# Design review: a nanobody against malonate decarboxylase acyl carrier protein

The target was malonate decarboxylase acyl carrier protein from Bacillaceae.

Target sequence: MEKISYTFPATKQIEHFAHVGVVGSGDLEVIIKPTNHSKTNITIRTGIRGYKTIWESVIHRFFQEHDISAEVKINDFGATPGVVKLRLEQALEVCCHDKYNKN

Starting nanobody (VHH), numbered sequentially: QVQLQESGGGSVQAGGSLKLSCAASGRLGSNSLMGWFRQAPGQDREFVATILASGITSYADSVKGRFTISRDNAKNTGYLQMNSLKPEDTAVYYCAAVKDAITDEGPNDVYWGQGTQVTVSS

Co-folded model of the target and the binder:
Amino acid sequence: MEKISYTFPATKQIEHFAHVGVVGSGDLEVIIKPTNHSKTNITIRTGIRGYKTIWESVIHRFFQEHDISAEVKINDFGATPGVVKLRLEQALEVCCHDKYNKN
Amino acid sequence: QVQLQESGGGSVQAGGSLKLSCAASGRLGSNSLMGWFRQAPGQDREFVATILASGITSYADSVKGRFTISRDNAKNTGYLQMNSLKPEDTAVYYCAAVKDAITDEGPNDVYWGQGTQVTVSS
């Protein structure tokens, strides 16, 4: 599996751990653990080689709006872009419920 | 070790424009990130914009269409062009950088500038 790590500045503290998704073909596991380091560290392990640019775009776009102080682990088993978006949204809803539920 | 020096802040009337610069003293390789954050009086620091060395950008909803982030990788300098400024854009603007934002192993350090004041009068 290929491994990629991203580090972004973060300004928001979160209180809740999140664990969504399953280990299975065409799916994505996302784990979010709160930290107090004022940065978002995202580690992606993927079974699909050569997707670095795609991951860069998705992660950059997604975690900008949600600049949380956390360690994020993503295990990708061949998820489509739609599944990636879904699992990331689910994980953020779990870890950031109060902020995410305000429309 | 990276040090960030911001410039370009100041006072302007609503509807005006300013361009902020952030010069990095250390090398920001091909996997770096530069960004701008701001803090208004009595509020928490908030995200404004980020840009990867690859040119991929993102913006807070409140500034989309008015602000443009850019960078000159050869000069290790990031820029924030701020157009159509509103009084609510009044804040201290902070530059941030991550030297190795994309690596095989993380996490990596985040560097912050000292901030530059932007004041928009109605």

Nothing was measured experimentally; all structures and outcomes here were computed predictions.

## CDR2 and CDR1 at the target surface

The CDR2 mutation p.Leu52Gln was predicted to be binding-neutral. Leucine had packed against His60 in the target helix, whereas glutamine only grazed target His60 and Gln64. Framework Phe47 gained contact with target Asp67, possibly compensating. The starting sequence remained the working design.

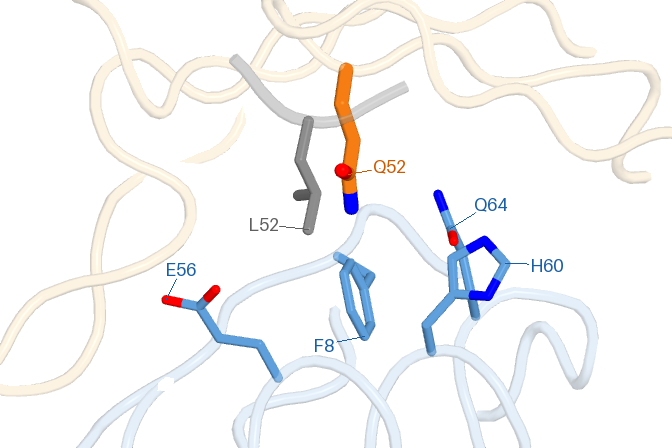
Mutation p.Leu52Gln, with the old side chain gray, the new one orange and target Phe8, Glu56, His60 and Gln64 blue. In every panel, a dashed line is a polar contact in that particular model; the text follows the consensus of the predictions, so the two can differ.

In CDR1, p.Leu33Met had essentially no effect on modelled binding. Both side chains rested against target Phe8 and Pro9, suggesting that flexible, hydrophobic methionine could cover the same patch. Leucine stayed.

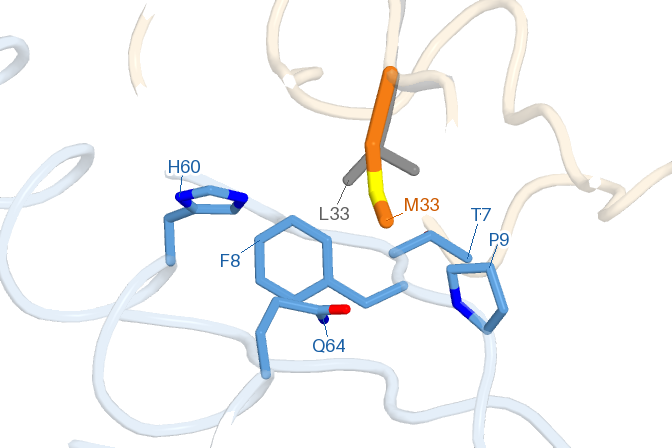
Mutation p.Leu33Met beside target Thr7, Phe8, Pro9, His60 and Gln64.

## Around target Lys39 and the helix

Carrying p.Val110Leu, the modelled complex appeared less stable than the working design. This CDR3 position kept target Pro9 but lost Lys39. Binder Ala96 and Val98 also lost Pro9, and Asn108 lost its backbone hydrogen bond to target Lys39. The longer side chain may have lifted the loop away.

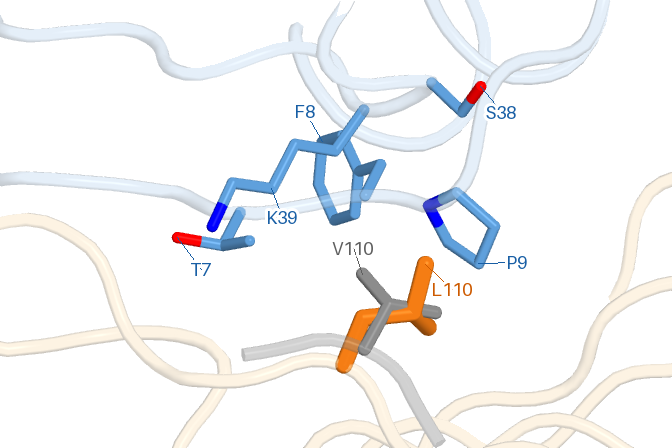
Mutation p.Val110Leu near target Pro9, Ser38 and Lys39.

The p.Ile56Leu mutant gave a gain in predicted affinity and became the working design. In CDR2, isoleucine had only brushed target His60, while leucine packed against both Glu56 and His60 of the helix. Moving the branch point away from the backbone probably improved its reach.

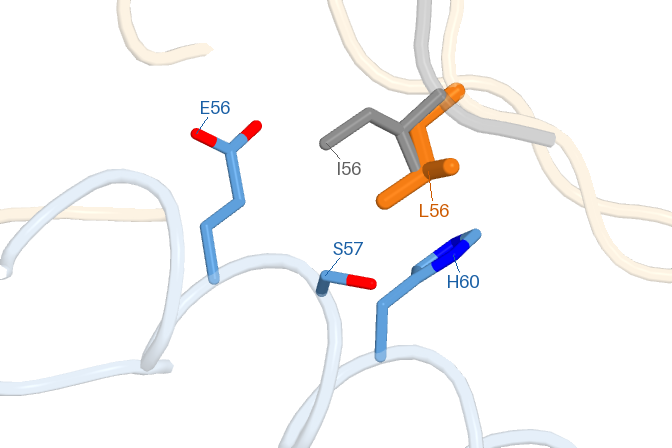
Mutation p.Ile56Leu facing target Glu56, Ser57 and His60.

In CDR3, p.Asp109Glu was neutral for predicted binding and was not kept. Aspartate had only skimmed target Lys39, and glutamate held no consistent target contact, so the longer acid brought no salt bridge. Elsewhere, binder Leu56 picked up target Ser57.

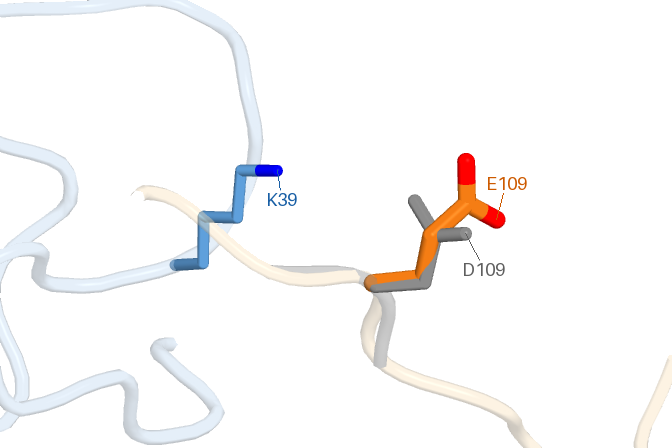
Mutation p.Asp109Glu with target Lys39.

Toward the target, p.Leu52Tyr was computed to be unfavorable. Leu52 now lay against target Glu56 and His60; tyrosine hydrogen-bonded to His60 but gave up Glu56. Despite added framework contacts, the binder lost hydrogen bonds from Thr50 to target His60 and from Ser54 to target Glu56, along with Ser58 packing against target Gln64. The bulky ring may have displaced its CDR2 neighbors.

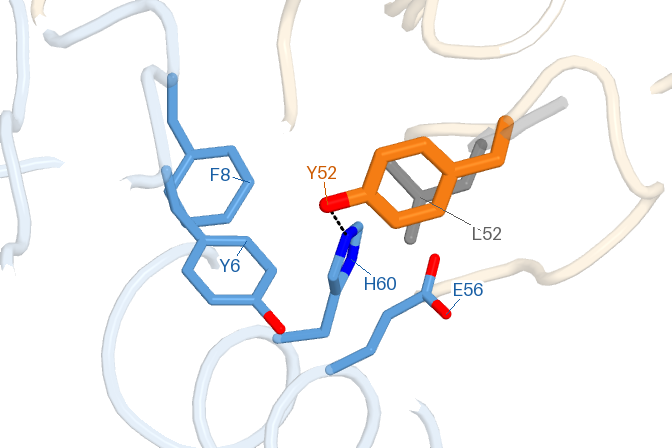
Mutation p.Leu52Tyr among target Tyr6, Phe8, Glu56 and His60.

With p.Leu52Pro, the predicted complex looked less stable than the working design. Proline retained target His60, but binder positions 52 and 56 both lost target Glu56, and Thr50 lost its hydrogen bond to His60. Proline's short, constrained ring plausibly reshaped CDR2.

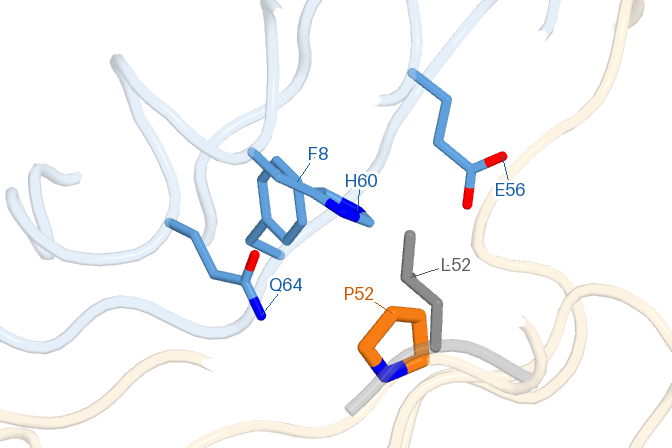
Mutation p.Leu52Pro with target Phe8, Glu56, His60 and Gln64.

## The target strand and neighboring helix

The p.Asn108Thr mutant showed a predicted affinity gain, and the mutation joined Leu56 in the working design. This CDR3 threonine preserved the backbone hydrogen bonds to target Thr7 and Lys39 and added a side-chain bond to Thr7. A hydroxyl held close to the backbone seemed well placed for that strand.

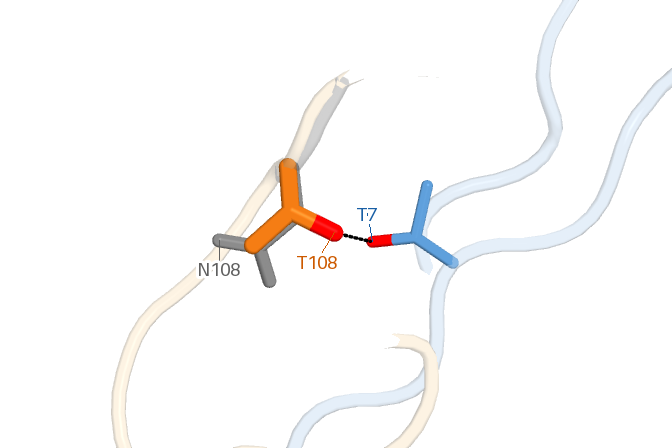
Mutation p.Asn108Thr beside target Thr7.

The mutation p.Leu52Ile was a loss for predicted binding. Isoleucine kept target Glu56 but no longer reached His60, although binder Phe47 gained target Asp67. With size and hydrophobicity conserved, side-chain shape was the likely cause.

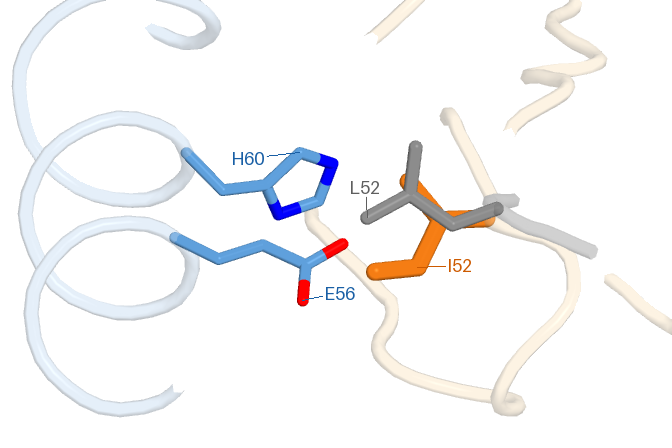
Mutation p.Leu52Ile facing target Glu56 and His60.

In CDR3, p.Ile102Leu was unfavorable for the modelled interaction. Both isomers packed against target Tyr6, but leucine exchanged target Glu56 for Lys52. Isoleucine apparently bridged the strand and that part of the helix better.

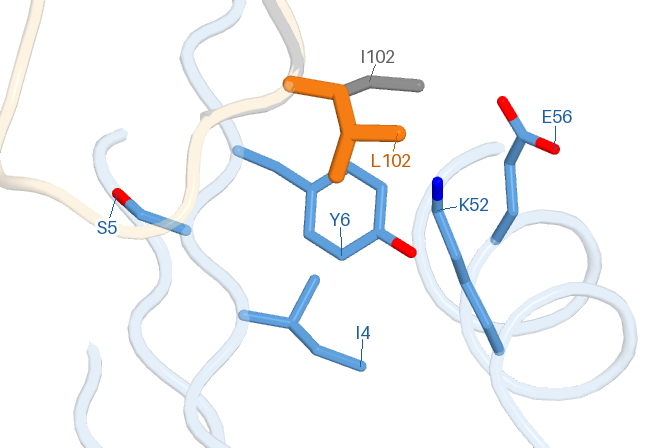
Mutation p.Ile102Leu among target Ile4, Ser5, Tyr6, Lys52 and Glu56.

Carrying p.Ser58Arg, the computed complex appeared less stable than the working design. This CDR2 serine had contacted target Gln64; arginine kept it, adding target His60 and a salt bridge to Glu65. The richer contacts did not explain the loss, though restraining and desolvating a long charged side chain can be costly.

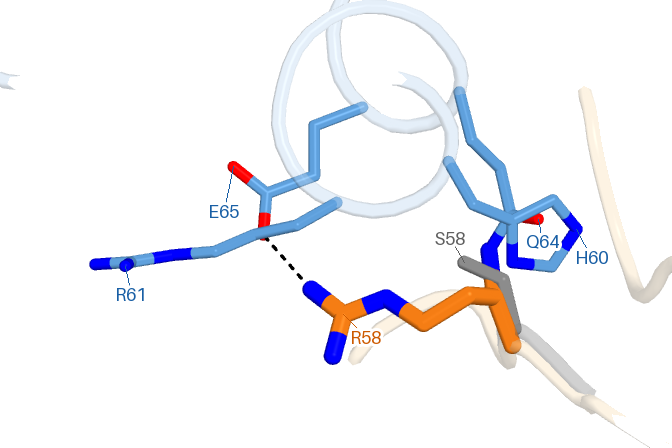
Mutation p.Ser58Arg with target His60, Arg61, Gln64 and Glu65.

The p.Thr103Gln mutant showed a loss of predicted affinity. Its main-chain pairing with target Ser5 survived, but the side-chain hydrogen bond from binder Thr108 to target Thr7 gave way to simple packing. Beta-branched threonine favors extended backbones and may have kept CDR3 aligned with the strand.

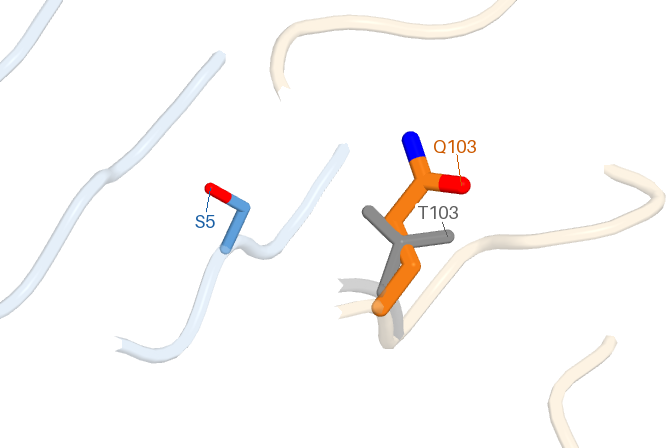
Mutation p.Thr103Gln beside target Ser5.

## The patch from target Thr7 to Pro9

For predicted binding, p.Leu33Ile was a loss. Isoleucine held target Phe8 but lost Pro9, which both leucine and methionine had reached. Binder Val98 gained target Phe8, while Thr108 lost its side-chain bond to target Thr7. Branching near the backbone seemed a poor fit here.

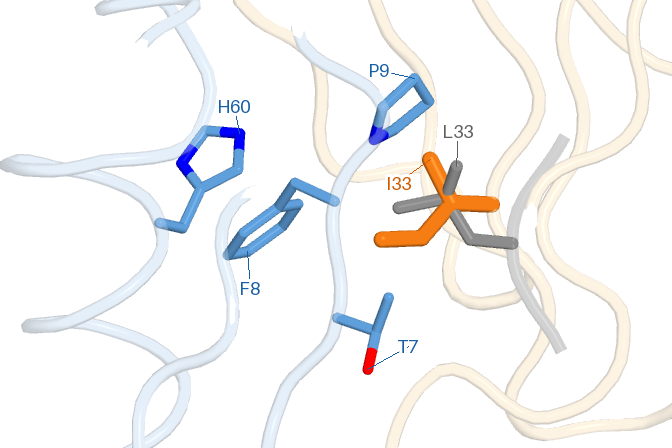
Mutation p.Leu33Ile near target Thr7, Phe8, Pro9 and His60.

Against this target, p.Thr108Arg was predicted to be unfavorable. Arginine maintained the backbone bonds to target Thr7 and Lys39 but merely leaned on Thr7 where threonine's side chain had hydrogen-bonded. This supported the inference that the hydroxyl mattered.

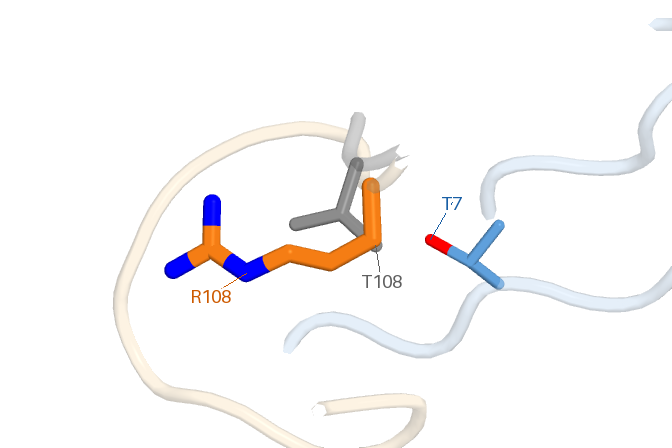
Mutation p.Thr108Arg with target Thr7.

With p.Ala96Tyr, the modelled complex looked less stable than the working design. At the base of CDR3, tyrosine contacted target Pro9 as alanine had. However, binder Leu33 lost Pro9, and Thr50 lost its hydrogen bonds to target His60 and Gln64. The ring probably crowded a space suited to a methyl group.

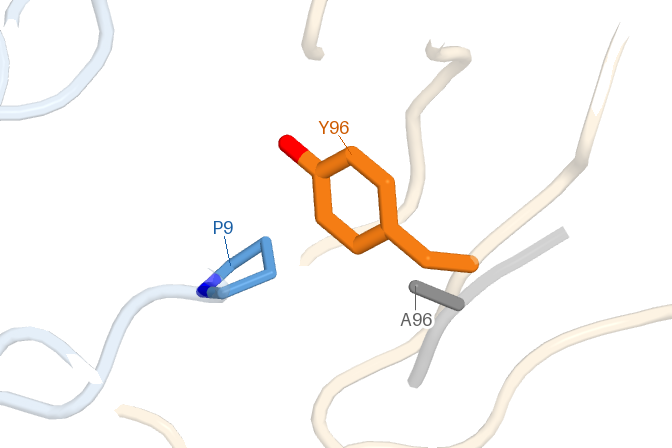
Mutation p.Ala96Tyr beside target Pro9.

## CDR2 along the helix face

The reversion p.Leu56Ile lowered predicted affinity. Leucine by now spanned target Glu56, Ser57 and His60, whereas isoleucine missed Ser57. This agreed with the earlier comparison of the isomers, and leucine stayed.

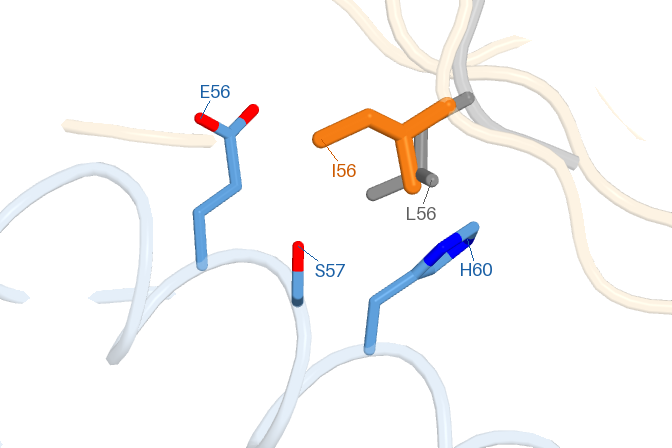
Mutation p.Leu56Ile facing target Glu56, Ser57 and His60.

The mutation p.Ser58Val was a gain for predicted binding and entered the working design. Valine extended serine's contact with target Gln64 to His60 and Arg61. Given arginine's result at this position, compact nonpolar packing appeared to suit the helix better than a long reach for charge.

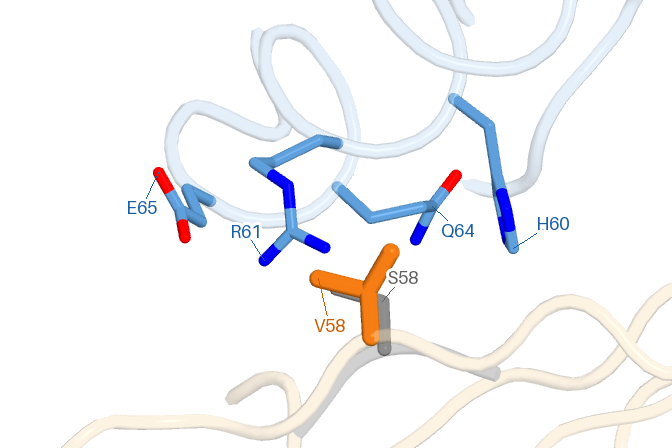
Mutation p.Ser58Val with target His60, Arg61, Gln64 and Glu65.

## The whole interface

The best design carried p.Ile56Leu + p.Ser58Val + p.Asn108Thr. Its predicted binding was far better than that of the start, and its interface was modelled with confidence.

Final sequence: QVQLQESGGGSVQAGGSLKLSCAASGRLGSNSLMGWFRQAPGQDREFVATILASGLTVYADSVKGRFTISRDNAKNTGYLQMNSLKPEDTAVYYCAAVKDAITDEGPTDVYWGQGTQVTVSS

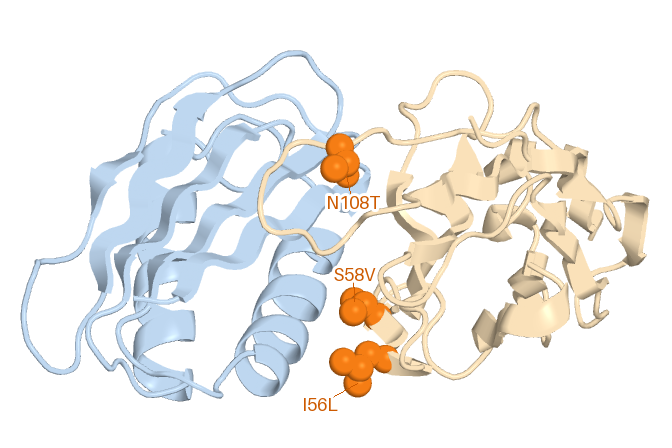
The final complex, with the target pale blue, the binder pale orange and the mutated side chains as orange spheres.

Along the target strand, the predictions favored CDR3 main-chain pairing, from binder Ala101 to target Thr7 and binder Thr103 to target Ser5. They preferred isoleucine at binder position 102 and threonine at 103 and 108, the last offering a hydroxyl to target Thr7. Target Pro9 sat among hydrophobic binder residues: Leu33 (or methionine), Phe37, a small Ala96, Val98, Val110 and Trp112. Framework Arg45 held nearby target Thr11.

Along the helix, they favored binder leucines at 52 and 56 and a compact valine at 58, with Thr50 and Ser54 hydrogen-bonding to target His60 and Glu56, respectively. Salt bridges joined binder Lys64 to target Glu65 and binder Glu105 to target Lys3, though no mutant tested them.

The predictions argued against added bulk at binder positions 96 and 110, tyrosine or proline at 52, arginine at 58 or 108, and isoleucine at 33, 52 or 56. Overall, they favored modest, closely fitting side chains that added packing or a hydrogen bond without displacing their neighbors.